An antibody Fv against a Pseudoalteromonas carrier domain-containing protein

Our target, a carrier domain-containing protein from Pseudoalteromonas, has this sequence: MNSAELKSFFSDFLEQRGVEVAEGDIEQYNFVEEGALDSFELLSMILQIESQFGVKVTPSELMDESNAQLGALINTILAK

We start from this antibody Fv: VH: QVQLVQSGAEVKKPGASVKVSCKASGYTDTNYFMHWVRQAPGQGLEWMGRIAVKSGETKYAPRLQDRVTMTRDTSTSTVYMELSSLRSEDTAVYYCASSKNPLFYWGQGTTVTVSS VL: DVVMTQSPLSLPVTLGQPASISCKSSQSLLDNNINNNLNWFQQRPGQSPRRLIYQVSRRDPGVPDRFSGSGSGTDFTLKISRVEAEDVGVYYCLQLRNKLYLFGQGTRLEIK

Predicted complex (target, then binder):
């Protein structure tokens, strides 16, 4: 599991939810400010991360504003 | 503000190739996609493919993938679409369109006429 | 393959009356990538297309609020609450799926 794999995962997940984000912009994408994902979609996201990468992201971590940008969330995942 | 300016009209014979350019101004980086969409006279829009400008990665519509090539020159902010083995049914207006979430812009269109 | 089917293909409307355009995507039983990346485009006579709606229901900047989008899954709708003369043109839905962009065949809106 590396940064590139996580960026690809988030790009594909967002694309499936109607959001197209260029690869160079994925780290700056703020899923809280953008508001494109509802709470069920966010929970689905962390469940898919666990399924694909074997890493648990808690709802508390997801609610932490320091993880609202995907770059920060990716670093949080990589640190596990 | 982003503007997309396309090269001028082309007249081609069957079997030839055409290369249309699209120059983008107003972007501050290369983190965007450029799409090509064509419209035959009196017909709807047909997506031909897109290129990720930063990486050069392409994805083409399956019906056209054997004949279409998209390239870019990041130093001139220009994307190119080349369509080979032209037929009369390739007569259309060819549009470039750029996407960078949440923004989407269209070029003015380039008329390509294929006739003997 | 996935196709986008619009209805109606021709839509004559009286000025000031509402209009509604349907866009339906076909669906594969094995396709886990069904998504809501549905856009609406307007092409006025003699002009390049412009996007009106993205992500099913979000309006692009400068698009009047009489335009609204809704739907989910395979069924999507564009509504114009009160048609104005400037709304004449052809409307296209577009869905992104597996990095392929799939246009509907278009709906021609005309003032009768």
């Amino acid at each position: 599991m590396n940064s590139a794999e996580l960026k690809s995962f988030f790009s594909d997940f967002l694309e499936q939810r109607g959001v197209e984000v260029a690869e160079g912009d994925i780290e700056q994408y703020n899923f809280v400010e953008e508001g494109a994902l509802d709470s069920f979609e966010l929970l689905s996201m962390i469940l898919q991360i666990e399924s694909q990468f074997g890493v648990k992201v808690t709802p508390s971590e997801l609610m932490d504003e320091s993880n609202a940008q995907l770059g920060a969330l990716i670093n949080t995942i990589l640190a596990k | 503000q982003v503007q997309l300016v396309q090269s001028g009209a082309e007249v081609k014979k069957p079997g030839a190739s055409v290369k249309v350019s699209c120059k983008a101004s107003g972007y501050t980086d290369t983190n965007y996609f450029m799409h090509w969409v064509r419209q035959a006279p009196g017909q709807g829009l047909e997506w031909m493919g897109r290129i990720a400008v930063k990486s050069g990665e392409t994805k083409y519509a399956p019906r056209l993938q054997d004949r279409v090539t998209m390239t870019r020159d990041t130093s001139t902010s220009t994307v190119y679409m080349e369509l080979s083995s032209l037929r009369s049914e390739d007569t259309a207006v060819y549009y470039c369109a750029s996407s960078k979430n949440p923004l989407f812009y269209w070029g003015q269109g380039t008329t390509v006429t294929v006739s003997s | 393959d996935v196709v986008m089917t619009q209805s109606p293909l021709s839509l004559p409307v009286t000025l000031g009356q509402p209009a509604s355009i349907s866009c339906k995507s076909s669906q594969s039983l094995l396709d886990n990538n069904i998504n809501n990346n549905l856009n609406w485009f307007q092409q006025r006579p003699g002009q390049s297309p412009r996007r009106l709606i993205y992500q099913v229901s979000r309006r692009d900047p400068g698009v009047p609020d009489r335009f609204s989008g809704s739907g989910s899954g395979t069924d999507f709708t564009l509504k114009i609450s009160r048609v104005e003369a400037e709304d004449v043109g052809v409307y296209y839905c577009l869905q992104l799926r597996n990095k392929l962009y799939l246009f509907g065949q278009g709906t021609r809106l005309e003032i009768k």

The site is an acidic surface where a loop, G18 to A22, links helical stretches bearing D12, E15 and D25. Binder residues take the prefix H: for heavy chain or L: for light, numbered sequentially along each chain, and target residues have no prefix. Every structure and outcome here is computed, and nothing is measured.

At the start, H:F33 lies against E20, V21 and A22, while H:S99 and L:Y101 hydrogen-bond to E20. We compare each variant with the reference, the best design so far.

Our first substitution, H:K100N in CDR-H3, is flagged as making little difference to predicted affinity. Lysine forms a salt bridge with D25, whereas asparagine only grazes G18 and E20 in a shifted pose. That bridge seems dispensable, and the reference stands.

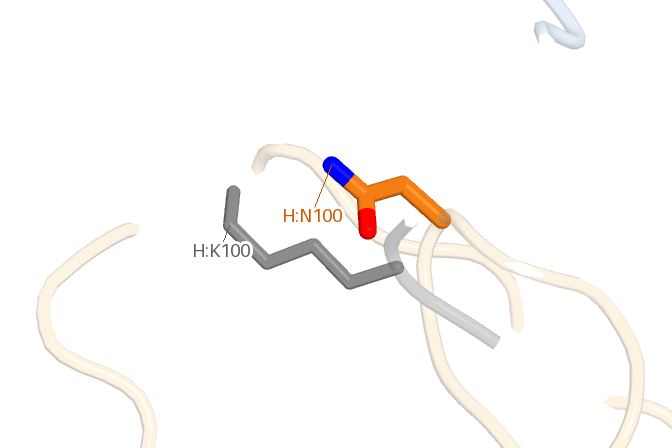
H:K100N, with no target residue near enough to draw; close-ups show old side chains in gray, new ones in orange and target residues in blue. The close-ups each come from a single predicted structure, whose polar contacts are dashed; only those that persist from model to model count as bonds in the text.

Next come H:N31K, H:N101I, L:Q55W and L:R58H together. According to the prediction, this variant binds worse than the reference. Previously H:N31 touches G24, L:Q55 touches G18 and L:R58 bonds to the E34 backbone. Now there is no reliable pose, and we cannot single out a cause.

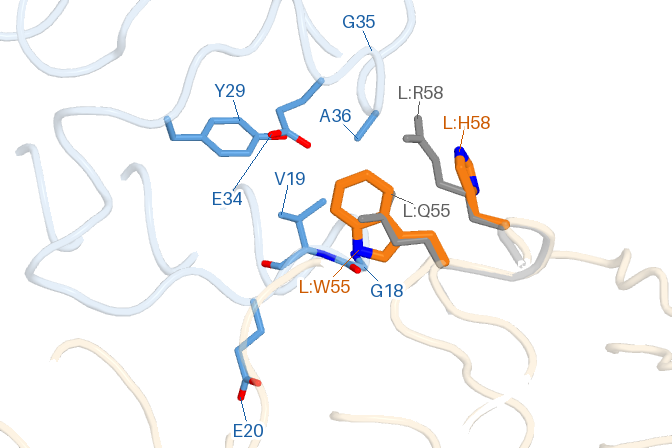
L:Q55W and L:R58H, overlaid on the earlier pose near G18, E20 and E34.

Against the reference, H:S99A is predicted to leave binding about the same. Removing this CDR-H3 hydroxyl removes a hydrogen bond to E20, and the pose shifts. The binder apparently manages without that bond, but we keep serine.

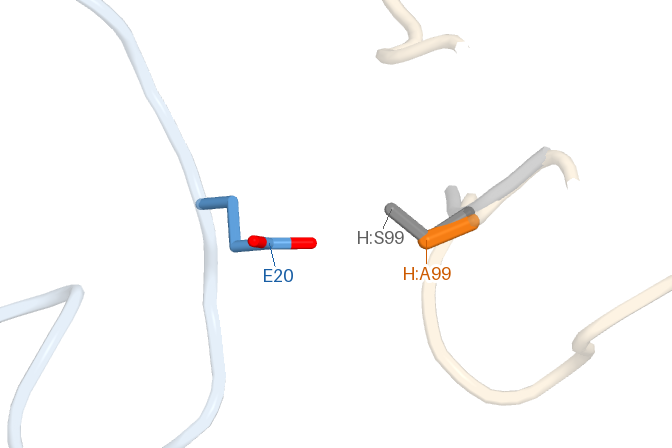
H:S99A beside E20.

Carrying H:K54R in CDR-H2, the binder improves in predicted binding. Lysine has no lasting contact, but arginine lies against D25 and Q28, and nearby H:E57 gains contacts with A22 and the G24 backbone. Arginine's reach and broad, charged tip plausibly suit this acidic edge. This becomes the reference.

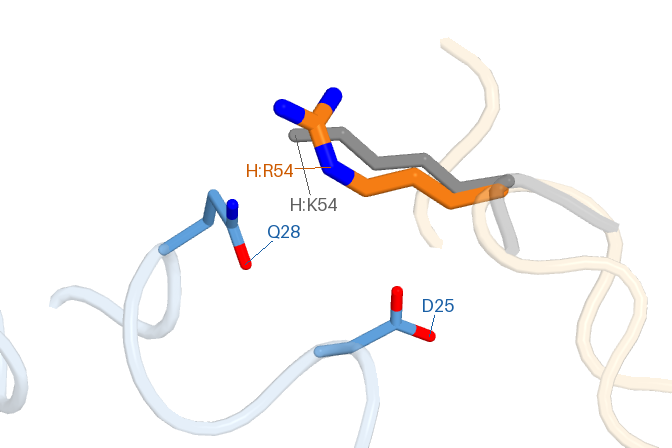
H:K54R with D25 and Q28.

L:Y101L, in CDR-L3, is flagged as a predicted loss of affinity. Tyrosine both rests against E20 and hydrogen-bonds to it, and leucine does neither. H:H35 and H:S99 pick up bonds to E20, but H:R54 lets go of D25 and Q28. The ring, the hydroxyl or both may matter, so tyrosine stays.

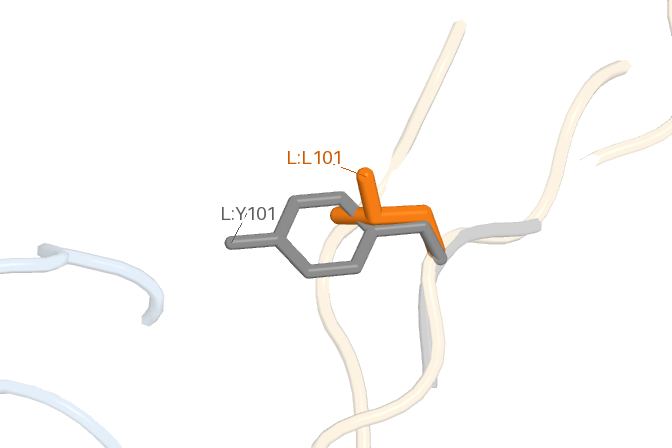
L:Y101L, with no target residue close enough to show.

The prediction has H:E57Y binding far worse than the reference. This CDR-H2 glutamate touches A22 and hydrogen-bonds to the backbone of E23 and G24, while tyrosine yields no dependable pose. A carboxylate can accept bonds from backbone amides even on an acidic target, and a bulky ring probably cannot fit the same way.

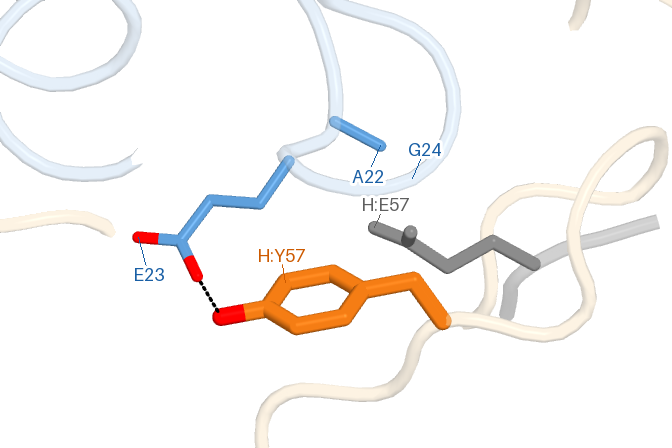
H:E57Y beside A22, E23 and G24.

Set against the reference, H:R54L is expected to bind about equally well. The pose shifts, leucine meets E23 instead of D25 and Q28, and H:N31 gains backbone bonds as H:E57 loses contacts. Positive charge here is apparently not essential, though we keep arginine.

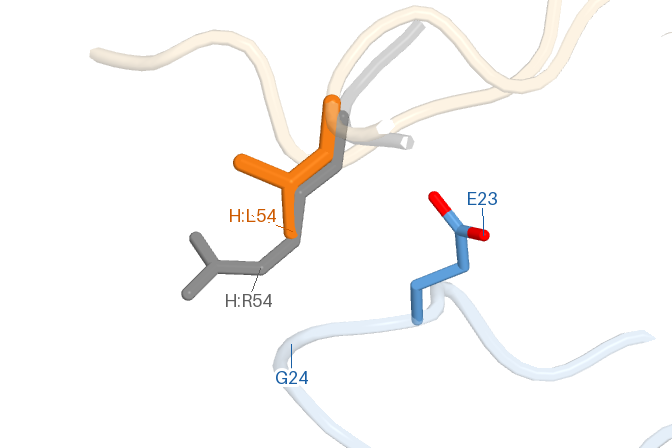
H:R54L near E23 and G24.

With L:N37R in CDR-L1, the binder is impaired in predicted binding. Asparagine sits against G18, whereas arginine only brushes E15 and Q16, and L:L96 loses touch with E20. Arginine may be too long for this close approach to a glycine.

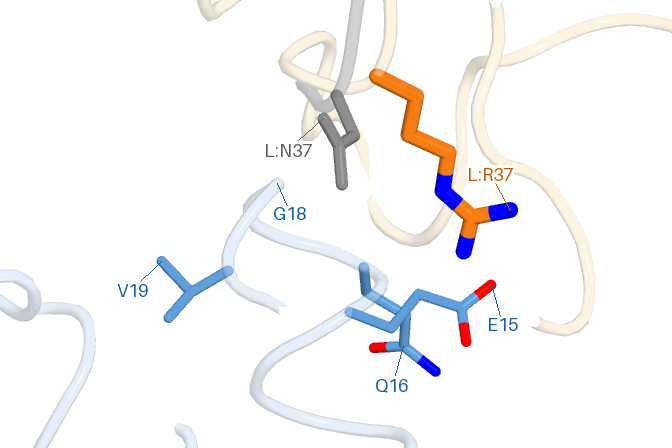
L:N37R among E15, Q16, G18 and V19.

The combination H:R54K, H:S55G, L:L30I and L:N37L is flagged for a large predicted loss of affinity. In the reference, H:R54 and H:S55 hold the G24 to Q28 stretch, L:N37 touches G18, and L:L30 has no steady partner. The variant finds no trustworthy pose. It undoes our earlier gain at H:54, but the other substitutions may contribute too.

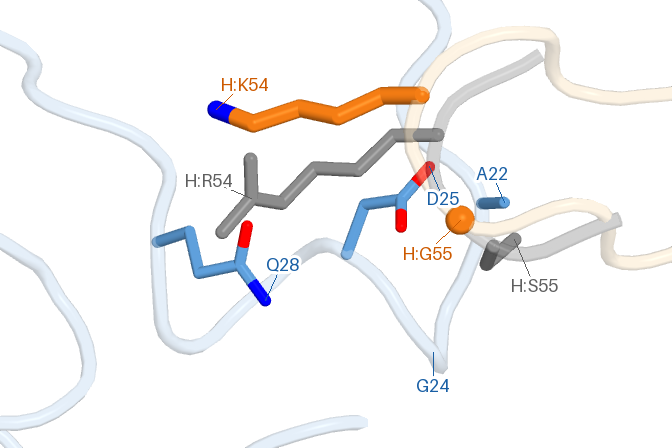
H:R54K and H:S55G near A22, G24, D25 and Q28.

According to the prediction, H:N101Y binds better than the reference. Asparagine in this CDR-H3 position only skims the target, while tyrosine settles against V19, plausibly covering nonpolar surface. L:N37 gains a bond to E20 and L:K99 a salt bridge to D12, although CDR-H2 loses some contacts. We carry this variant forward.

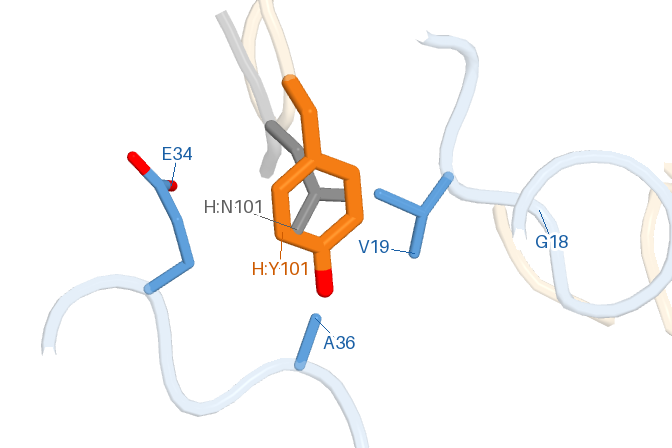
H:N101Y with G18, V19, E34 and A36.

Against this reference, L:K99R in CDR-L3 leaves predicted binding essentially unchanged. Lysine pairs with D12 and E15, and arginine with D12 alone. Either positive side chain seems to serve, and lysine remains.

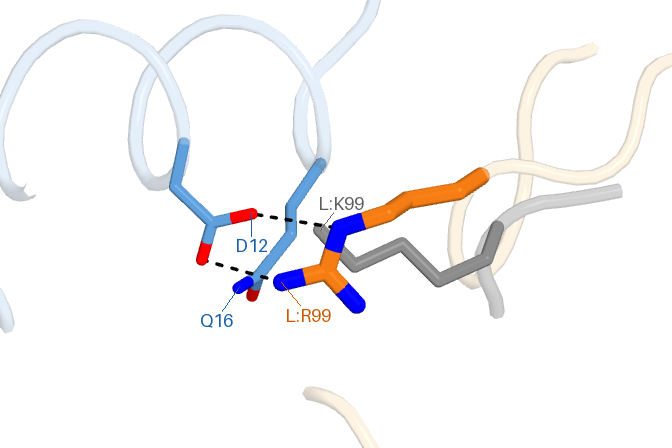
L:K99R near D12 and Q16.

Carrying L:N37I, the binder is about unchanged in predicted binding. Asparagine's bonds to E20 and the E15 backbone give way to isoleucine lying along Q16, R17 and G18. The pose shifts and the heavy chain regains contacts, which may offset the loss. We keep asparagine.

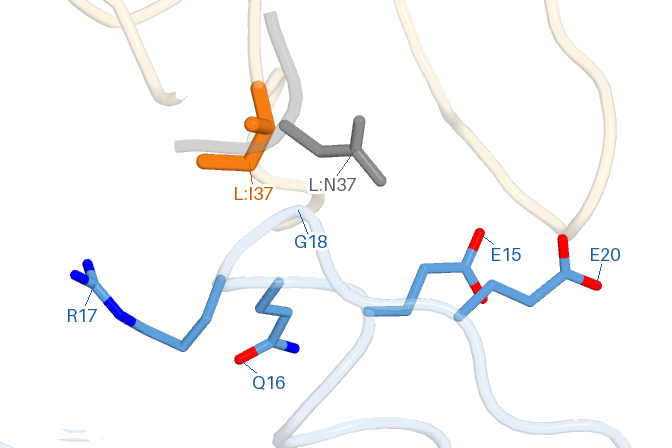
L:N37I beside E15, Q16, R17, G18 and E20.

H:F33M, in CDR-H1, is flagged for a large predicted gain in affinity. Both side chains lie against E20, V21 and A22, so their partners alone do not explain it. The pose shifts, H:H35 bonds to E20 and H:R54 regains Q28, while L:N37 loses its E20 bond. Perhaps flexible methionine lets the loop seat better than a rigid ring does. This is the new reference.

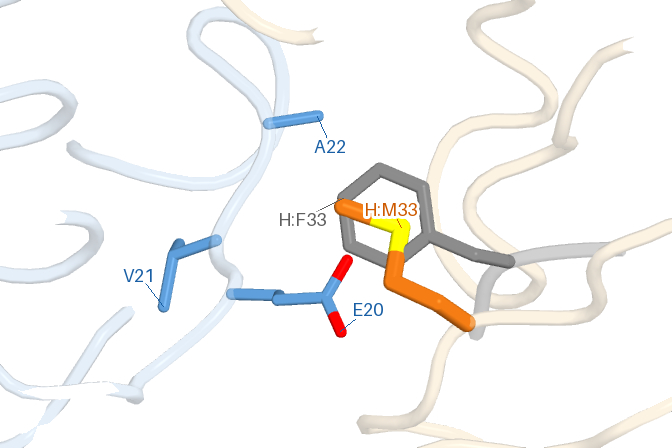
H:F33M against E20, V21 and A22.

Now take H:A52K, H:R54H, H:S99H and H:Y101Q together. The prediction is for far worse binding than the reference. The binder docks differently, with H:K52 pairing with E15, both histidines scarcely engaged, and H:Q101 at D25 where tyrosine covered G18, V19 and A36. The new salt bridge does not appear to compensate, and no single substitution can be blamed.

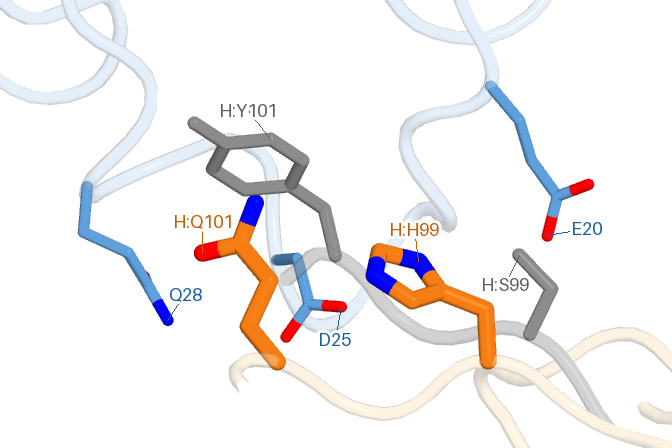
H:Y101Q and H:S99H with E20, D25 and Q28.

Against the current reference, L:K99R is predicted to bind about the same. Arginine keeps contacts with S11, D12 and the E15 backbone-bonding partner L:99, but trades the E15 salt bridge for one with E23. That looks like an even exchange, so lysine stays.

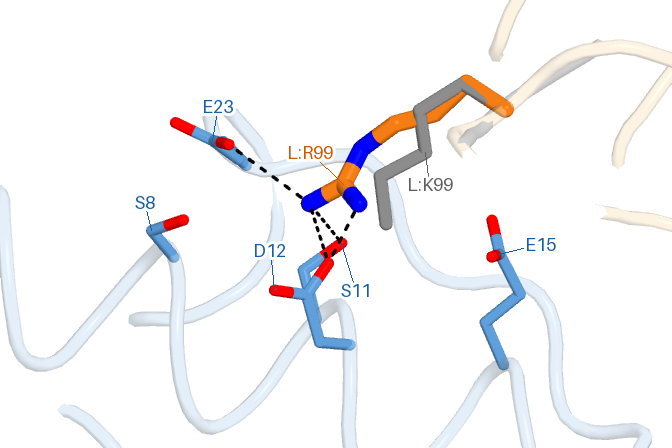
L:K99R among S8, S11, D12, E15 and E23.

Carrying L:N36F, L:Q55T, L:K99R and L:Y101F, the binder improves in predicted binding. L:F36 and its neighbour L:N37 form backbone bonds with Q16, and L:R99 pairs with D12, E15 and E23. Meanwhile L:T55 gives up a bond to the R17 backbone, and L:F101 loses its bond to E20. Since L:K99R alone changes little, the gain probably needs other members of the set. All of them enter the reference.

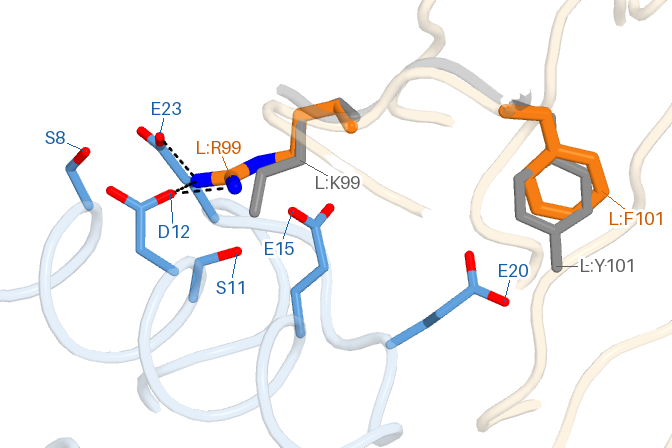
L:K99R and L:Y101F with S11, D12, E15, E20 and E23.

The set H:E57Q, H:Y101K, L:N37L and L:R99Y is flagged for a large predicted loss of affinity. It alters the residues holding A22 to G24, V19, Q16 and the acidic cluster around D12, and no credible pose remains. Any of these substitutions could be responsible.

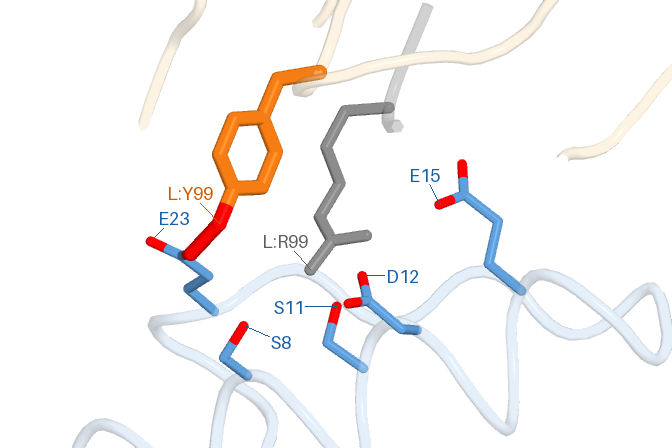
L:R99Y near S8, S11, D12, E15 and E23.

The best design overall carries H:F33M, H:K54R, H:N101Y, L:N36F, L:Q55T, L:K99R and L:Y101F. It has a confidently modelled interface and is predicted to bind far better than the start.

Its sequence is: VH: QVQLVQSGAEVKKPGASVKVSCKASGYTDTNYMMHWVRQAPGQGLEWMGRIAVRSGETKYAPRLQDRVTMTRDTSTSTVYMELSSLRSEDTAVYYCASSKYPLFYWGQGTTVTVSS VL: DVVMTQSPLSLPVTLGQPASISCKSSQSLLDNNINFNLNWFQQRPGQSPRRLIYTVSRRDPGVPDRFSGSGSGTDFTLKISRVEAEDVGVYYCLQLRNRLFLFGQGTRLEIK

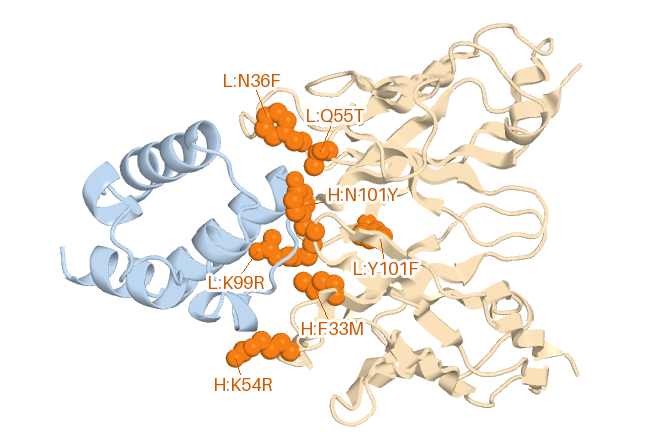
The final complex, with the target pale blue, the binder pale orange and side chains that differ from the start as orange spheres.

So what does this target want? On its central loop, the predictions favor flexible, nonpolar methionine at H:33 against E20 to A22, and tyrosine at H:101 over G18, V19 and A36. On one flank they favor glutamate at H:57, bonding to the backbone of E23 and G24, and arginine at H:54 by D25 and Q28, although leucine does about as well in a shifted pose.

On the other flank, the favored designs have lysine or arginine at L:99 facing D12 and E15, and a modest-sized residue at L:37 near Q16 and G18. They also keep an aromatic ring at L:101, whose hydroxyl is absent from the best design.

The predictions argue against tyrosine at H:57, arginine at L:37, leucine at L:101, and replacing several of the main contact residues at once. Acidic as this surface is, positive charge seems to help only where the side chain also fits.